The target is an acyl-CoA thioesterase from an Alphaproteobacteria bacterium.

Target sequence: MNLWLRLIYFLFAVRFRKPIRALTPCTTPFRCWPADLDTLLHMNNSRYLAIMDIARIDLITRCGLWKKLRSRGHYPIVEAQTIRYRKSIKLFQRFTIVTHIQGWDEKSFYLTQTFMRGNEIVAEAMLKGRFLKSTRGTVPPADIMEMAGYPRLSPPIPKLIAAWAKTLVLKA

Starting minibinder: MSDEFIDALAEAAREMSGDDDFEPRIESASETDDAPIVVVRAHNPDTGESDQITFIKYNPAEFAD

This is the structural model for those sequences.
Amino acid sequence: MNLWLRLIYFLFAVRFRKPIRALTPCTTPFRCWPADLDTLLHMNNSRYLAIMDIARIDLITRCGLWKKLRSRGHYPIVEAQTIRYRKSIKLFQRFTIVTHIQGWDEKSFYLTQTFMRGNEIVAEAMLKGRFLKSTRGTVPPADIMEMAGYPRLSPPIPKLIAAWAKTLVLKA
Amino acid sequence: MSDEFIDALAEAAREMSGDDDFEPRIESASETDDAPIVVVRAHNPDTGESDQITFIKYNPAEFAD
């Protein structure tokens, strides 16, 4: 199944998936198809990143934010991400991505995305992202969380994410 | 690429692995129009274990504020 067919199927199917709250971990199911493979018959690393996008859309849609943000001309961007590859995903294997909003600051959200095969962690990612206005500028995460019915105050950001975030202020 | 940035990525990779014996090495570094992509391969010399960690930092200044 190519990425376009996967996205179309997903956008239709998400309408029938159970709603979740924004701070609840969001589990999104996938399968490794032949189009996902590299020349070594493992899932291509670039496909991990693309499939992570779909899993984030699953969370945003199921928590009721997608329509609200898009109707206001707000759109998401990724500022930085890191992924630790622990085990490969092979042809036809089922896997899930567990997407979890861990916290936010004045401009950005911090998320984890964990790739699971059954109960086994096969890859772990951290992501920093934000929403931009079509009219220019950043949508404060506190405003977005308030739209979702949450307090504006972020939960504590995990130490591992905080350590990674320190590297993001350094010039490459 | 600055030494300060490299040291910070190595420290972050050690913390992500949870293994103090982790010996990070830059496997590849490339630049695209959007981002540097730095791949760190880490190796535990005591166990022979290794991890691959990819760091990507996009330039959001093109899209924000």

All structures and binding effects described here are computed predictions, and none has been measured.

The first mutant combines I56L and D65A, and computed binding goes down. In the starting binder, Ile56 on strand 3 pairs its backbone with target Gln81 and rests against that residue, while the C-terminal Asp65 forms salt bridges with target Lys107 and Arg130. Leucine changes the branching and alanine removes the charge. Either could matter, but the mutant cannot be placed reliably on the target. The starting design stays as the template, the best design so far and the one that receives the next swaps.

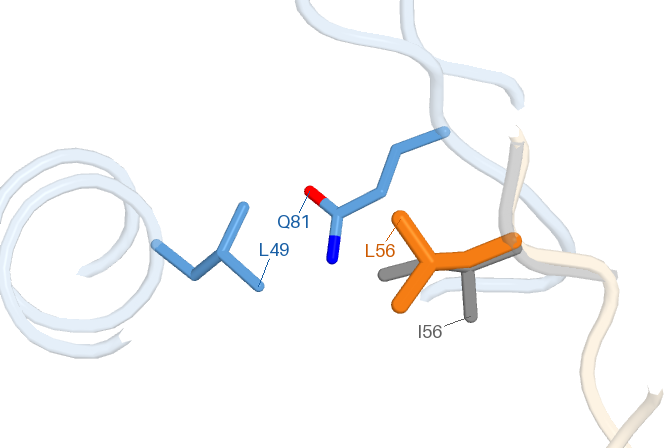
Binder swap I56L beside target Leu49 and Gln81, with the old side chain in gray, the new one in orange and target residues in blue. In every panel, a dashed line is a polar contact in that particular model; some don't hold up in repeat predictions, and the text doesn't count them.

With D51N and I53W, both on strand 3, the mutant is superior by the score. Binder Asp51 has a salt bridge to target Arg84, which Asn51 trades for a hydrogen bond and packing. Trp53 lies against the same arginine as the isoleucine it replaces, and its broad ring may suit the flat, charged guanidinium group, although neither swap is tested alone. Binder helix 1 also gains contacts with target Ala163, Trp164 and Thr167, while backbone hydrogen bonds from binder Met16 and Gln52 disappear. Both swaps enter the template.

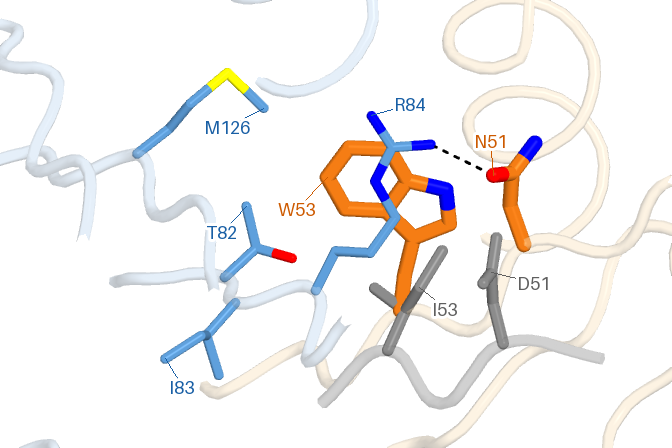
I53W and D51N, shown with target Thr82, Ile83, Arg84 and Met126.

E15Y, M16F and Y58L together send computed binding sharply down. In the template, Glu15 on helix 1 forms a salt bridge with target Lys166, and its neighbor Met16 nestles among target Met126, Leu160 and Trp164. Binder Tyr58 covers the target strand from Val78 to Gln81. The swaps remove a charge, replace a flexible side chain with a rigid ring and shrink the tyrosine. No dependable complex emerges to show which matters most.

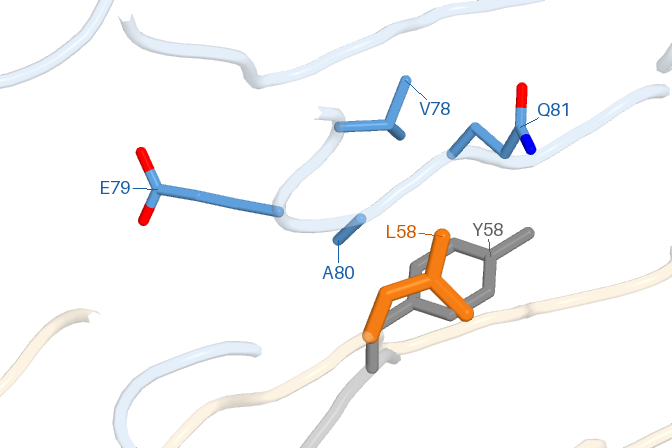
Y58L next to the target stretch from Val78 to Gln81.

Y58L returns with E62F and D65Y, and the result is inferior by the score. Binder Leu58 keeps its backbone pairing and packing with target Glu79, but loses the tyrosine's contacts with Val78, Ala80 and Gln81. Tyr65 leans on target Arg136 in place of the aspartate's salt bridges, and Phe62 on binder helix 2 finds no lasting partner. Thinner coverage of the strand and lost charge pairing are both plausible causes.

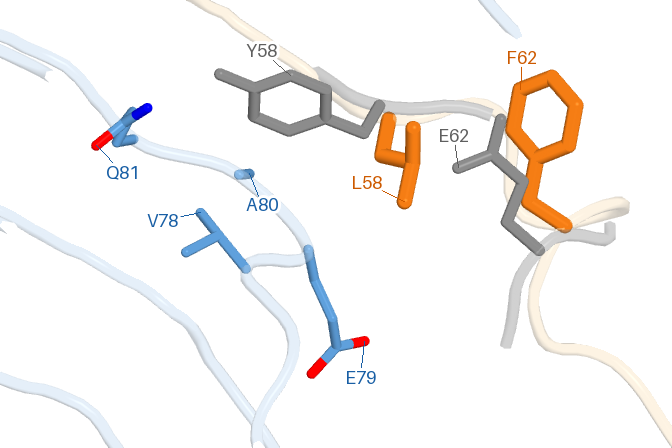
Y58L and E62F, with target Val78, Glu79, Ala80 and Gln81.

On helix 1, F5R plus E15L makes a mutant that is far inferior by the score. The template's Phe5 sits against target Thr167, Leu170 and Ala172, a mostly nonpolar patch that probably suits a ring better than a charged arginine. Leucine at binder position 15 also cannot form the salt bridge to target Lys166. This reasoning rests on the old contacts, because the mutant's placement is uncertain.

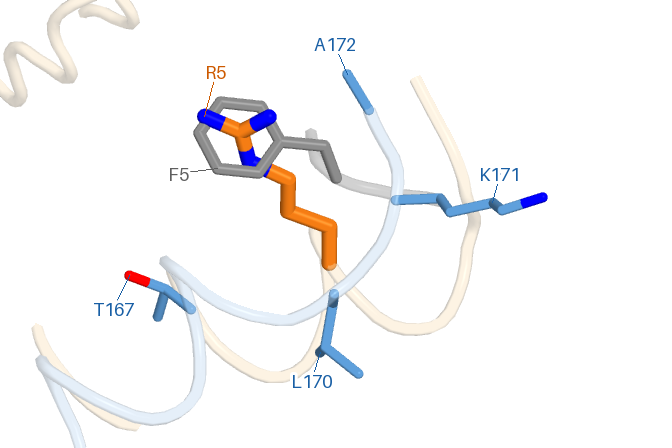
F5R among target Thr167, Leu170, Lys171 and Ala172.

Next come F22W and T54E, for which computed binding goes down. Binder loop position 22 makes no consistent target contact with either ring. On strand 3, Glu54 preserves the threonine's backbone hydrogen bonds to target Thr82 and Ile83, and adds a hydrogen bond and packing with Tyr85. Elsewhere, binder Phe5 loses target Thr167, and binder Asp65 loses its hydrogen bond to target Thr138. These mixed changes do not clearly explain the decline.

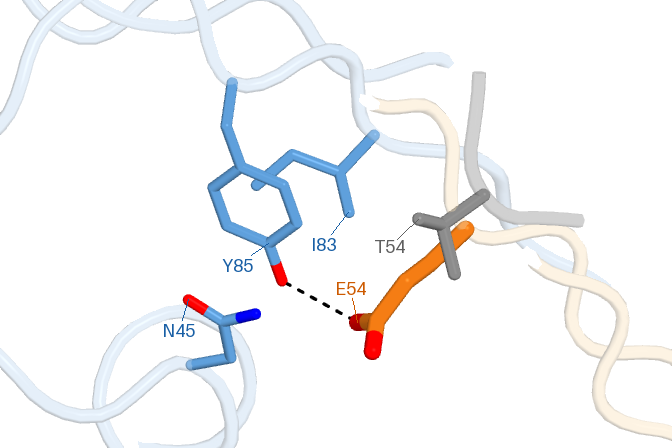
T54E alongside target Asn45, Ile83 and Tyr85.

Pairing S2M with I56A takes computed binding a long way down. Ser2, in the binder's N-terminal loop, hydrogen-bonds to the backbone of target Lys171, a job that a methionine side chain is ill suited to. Ile56 in the current template touches target Leu49 and Gln81, and alanine is probably too short to fill that space. The mutant has no trustworthy bound arrangement, and the two effects cannot be separated.

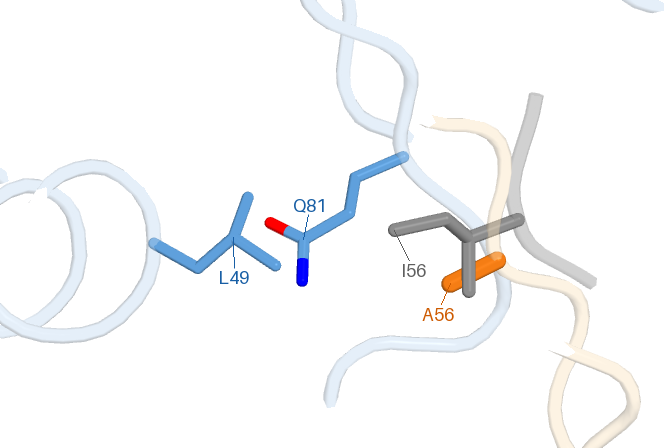
I56A near target Leu49 and Gln81.

E4D and I56V each remove a single carbon, and the mutant is far inferior by the score. On binder helix 1, Asp4 only grazes target Leu170, where the longer glutamate packs. Val56 retains the backbone pairing with target Gln81 but gives up the packing on Leu49 and Gln81. Binder Met16 also loses target Leu160 and Trp164. Some backbone hydrogen bonds return farther along the target strand, which suggests that they cannot make up for lost side-chain packing.

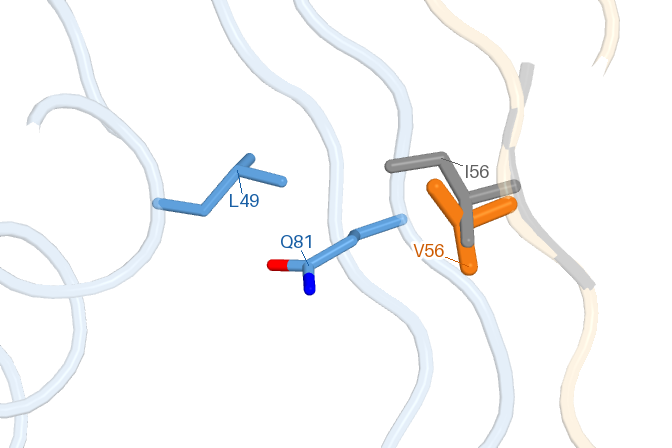
I56V, drawn with target Leu49 and Gln81.

For I56L, Y58S and D65P, computed binding goes steeply down. Serine is unlikely to span target Val78 to Gln81 as the binder's tyrosine does, proline has no charge to offer target Lys107 and Arg130, and leucine reshapes the side chain facing target Leu49. Disturbing all these sites at once may be why no convincing complex is predicted.

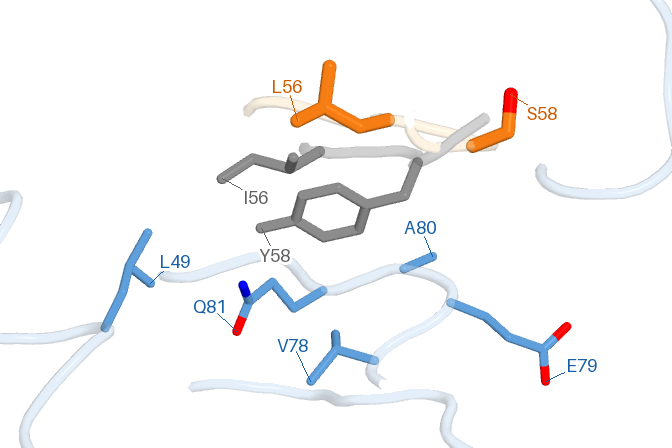
Y58S and I56L, with target Leu49 and Val78 through Gln81.

The mutant carrying Q52E and P60S comes out superior by the score. Position 52 on binder strand 3 only brushes target Ile83, Arg84 and Tyr85, before and after, and position 60 on helix 2 has no stable target contact. A negative charge near target Arg84 might help, but the contacts do not account for the gain. Binder Phe5 and Phe63 even lose their packing on target Thr167 and Arg130, respectively. Both swaps are carried forward.

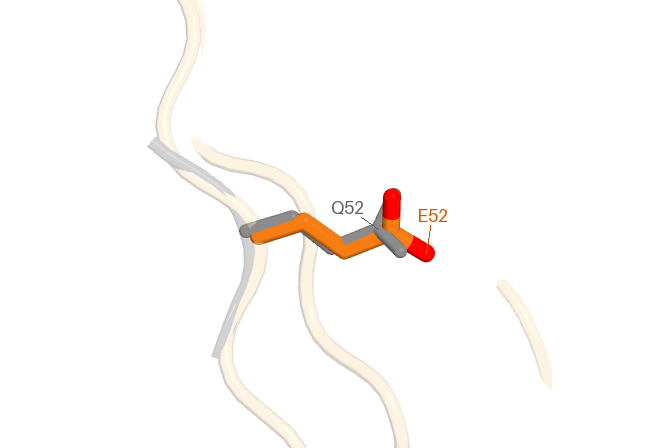
Q52E on the binder, with no target residue close enough to be drawn.

Combining F22W with W53V gives a design far inferior by the score. The template's Trp53 lies on target Arg84, whereas its Phe22 has no regular partner on the target. Valine offers the arginine much less surface, and a larger loop residue could alter the binder's own packing. Without a reliable model of the complex, the cause remains open and may be specific to this template.

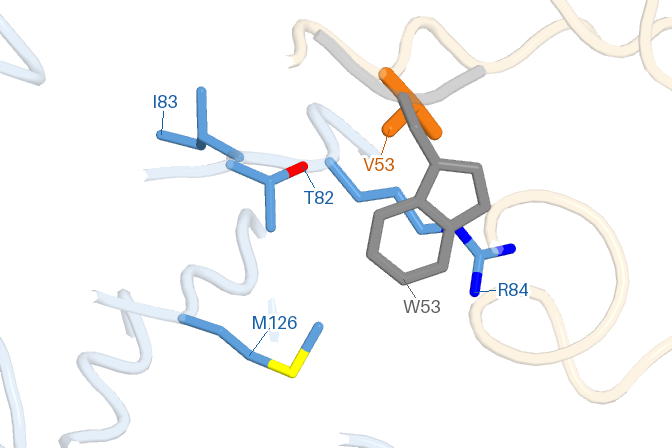
W53V facing target Thr82, Ile83, Arg84 and Met126.

When F22W comes with L9N and A42V, computed binding goes up. Binder Trp22 now just reaches target Arg84. Asn9 on helix 1 has only a glancing contact with target Thr167, where leucine packs, and position 42 on binder strand 2 stays off the interface. New backbone hydrogen bonds link binder Ser17 to target Arg84 and binder Glu52 to target Tyr85, while the salt bridge to target Lys166 and some packing on Leu49 and Ala80 are lost. The binder may be settling differently against the target strand. All three swaps join the template, with none individually credited.

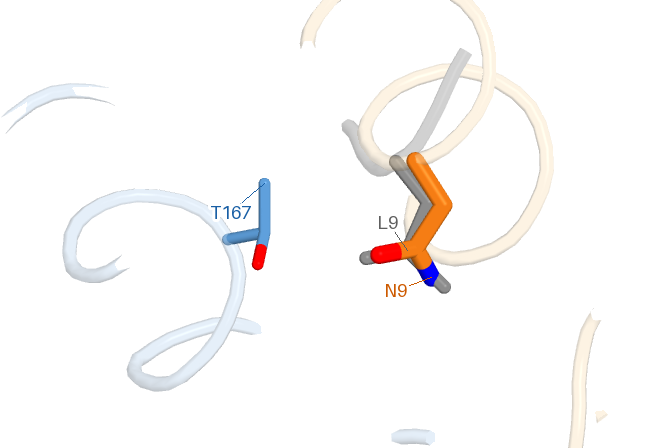
L9N beside target Thr167.

M1L, A8T and T54F leave the mutant far inferior by the score. Binder Leu1 still touches target Ala172, and Thr8 on helix 1 reaches target Leu170 as well as Thr167. Phe54 keeps the threonine's backbone hydrogen bonds and adds packing on target Asn45 and Tyr85. The contacts do not explain so large a drop, though one possibility is that the beta-branched threonine destabilizes the binder's helix.

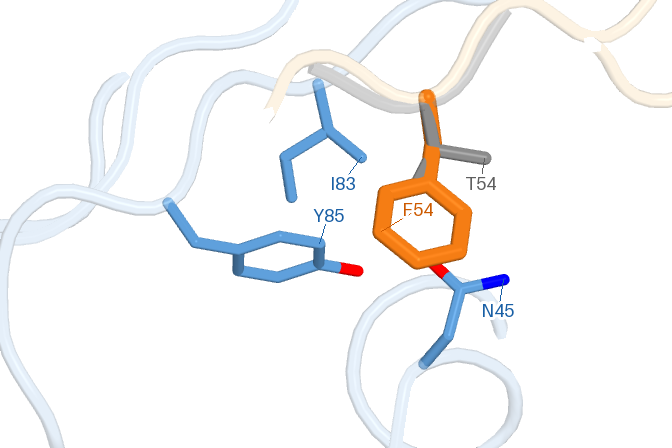
T54F with target Asn45, Ile83 and Tyr85.

Computed binding goes down heavily with A8H, V42L and F63V. The template's small Ala8 sits against target Thr167, where histidine may be too bulky. Phe63 on binder helix 2 contacts target Ile77 and Glu79, which valine may not reach. Binder Val42 has no persistent target contact, so leucine there would more likely act through the fold. The mutant's binding mode is too uncertain to check these ideas.

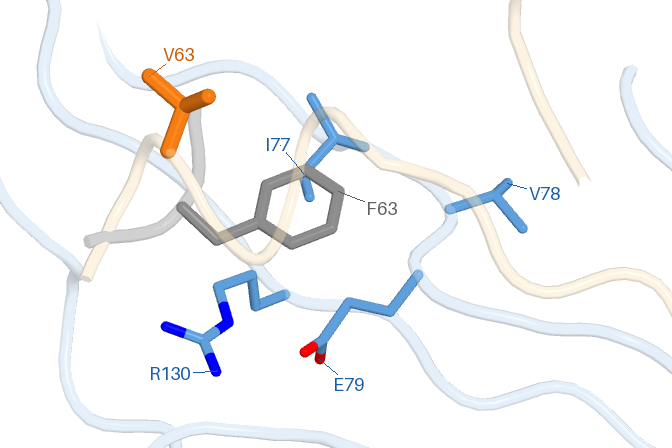
F63V, with the mutant laid onto the earlier design's pose, near target Ile77, Val78, Glu79 and Arg130.

A12I, E31Q and P36D yield a mutant that is superior by the score. Ala12 on binder helix 1 hardly reaches target Thr167, whereas Ile12 fits against Ala163, Trp164 and Thr167 on the target helix. Filling that largely nonpolar space is a plausible source of the gain, though the swap is not isolated. Gln31 on binder strand 1 skims target Ala172, and Asp36 on strand 2 keeps the proline's contact with it. Binder Glu52 also gains a hydrogen bond to target Asn45 and packing on Tyr85, while binder Met16 lets go of target Trp164. This mutant becomes the template.

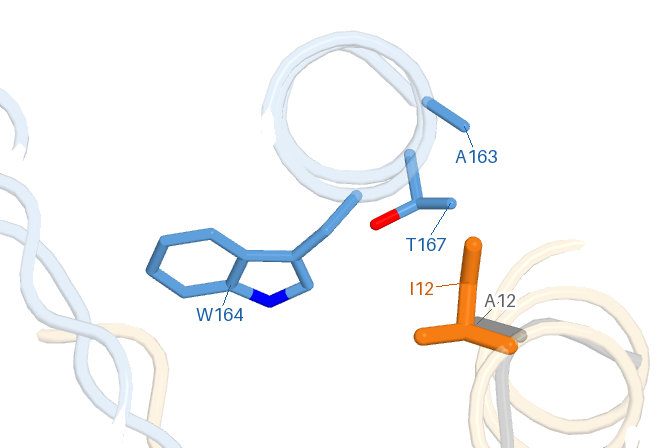
A12I opposite target Ala163, Trp164 and Thr167.

With I12Q and K57M, computed binding goes down. Binder Gln12 touches the same target residues as isoleucine, but brings a polar amide to a mostly nonpolar surface. Lys57 on binder strand 3 hydrogen-bonds to the backbone of target Leu168 and Leu170. Methionine loses those bonds, although it still packs on Leu168 and picks up target Lys171. The binder's N-terminal residues also lose contacts with target Lys171 and Ala172, so the lysine may help position the target's tail.

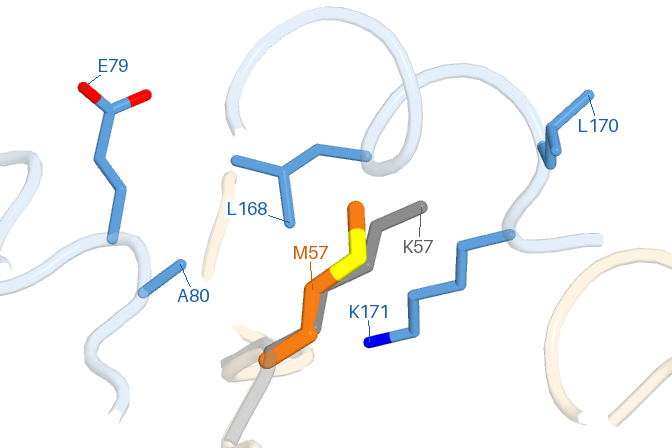
K57M amid target Glu79, Ala80, Leu168, Leu170 and Lys171.

T54Y plus D65L leaves computed binding essentially unchanged. Binder Tyr54 maintains the backbone pairing with target Ile83 and packs on Tyr85, while binder Glu52 loses its packing there and its hydrogen bond to target Asn45. Leu65 exchanges the aspartate's salt bridges for a nonpolar contact with target Ile57. Gains and losses may cancel, and the salt bridges appear replaceable in this setting. Neither swap is kept.

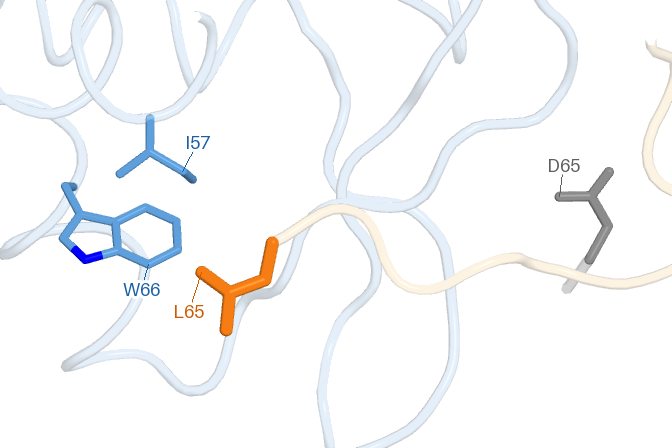
D65L, with the old binder laid onto the new pose, beside target Ile57 and Trp66.

W53V together with T54E is about level with the template by the score. Binder Val53 still contacts target Arg84 but lacks the tryptophan's packing on Thr82. Glu54 keeps the pairing with target Ile83 and adds hydrogen bonds to Thr82 and Tyr85. Binder Met16 picks up target Thr82 and Arg84, perhaps compensating, while binder Asp65 loses its salt bridge to target Lys107. Both swaps appear in earlier, inferior mutants, so their effects seem to depend on context. The template stays as it is.

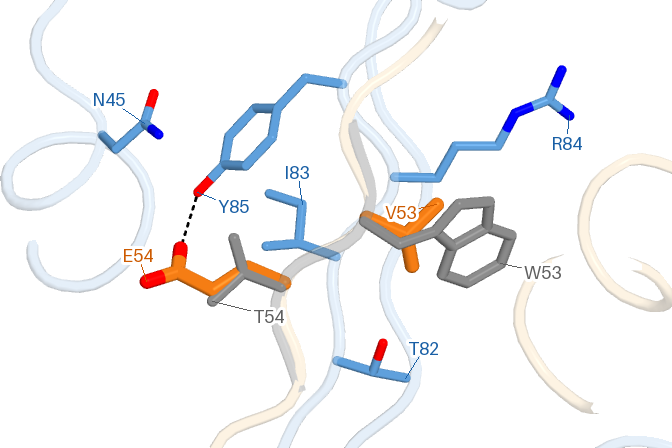
T54E and W53V, with target Asn45 and Thr82 through Tyr85.

The best design overall is the A12I, E31Q and P36D mutant, which also inherits D51N, I53W, Q52E, P60S, L9N, F22W and A42V. It is far superior to the start by the score, and its interface is predicted with confidence.

Final sequence: MSDEFIDANAEIAREMSGDDDWEPRIESASQTDDADIVVVRVHNPDTGESNEWTFIKYNSAEFAD

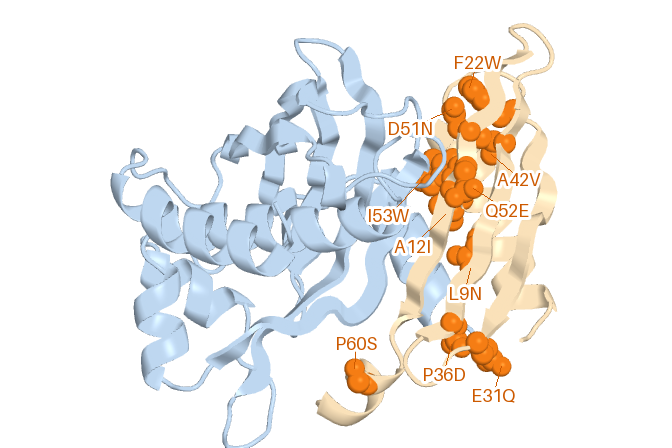
The whole final complex, with the target in pale blue, the binder in pale orange and side chains that differ from the start as orange spheres.

For this target, the predictions favor a binder strand that pairs with the target backbone at Glu79, Gln81, Ile83 and Tyr85, here through binder positions 58, 56, 54 and 52. The preferred side chains are a tyrosine at 58 that both packs and hydrogen-bonds, and a full-sized, beta-branched isoleucine at 56. Every mutant altering either is inferior by the score, though each includes other swaps. Around target Arg84 and Tyr85, the favored binder set is Asn51, Glu52 and Trp53, with valine tolerated at 53 in one context. Threonine suffices at 54, where no mutant with a larger residue comes out ahead.

On binder helix 1, the predictions favor nonpolar side chains sized to the target surface: Phe5 against target Leu170 and Ala172, a small Ala8 against target Thr167, Ile12 beside target Trp164, and a flexible Met16 reaching target Met126 and Leu160. Binder Ser2 and Lys57 supply hydrogen bonds to the backbone of the target's tail. Binder Asp65 complements target Lys107 and Arg130, although leucine at 65 holds level in one combination. The changes to avoid, as far as these combined swaps can show, are trimming binder positions 56 and 58, enlarging position 8, putting polar or charged groups at 5 and 12, and removing the hydrogen-bond donors at 2 and 57.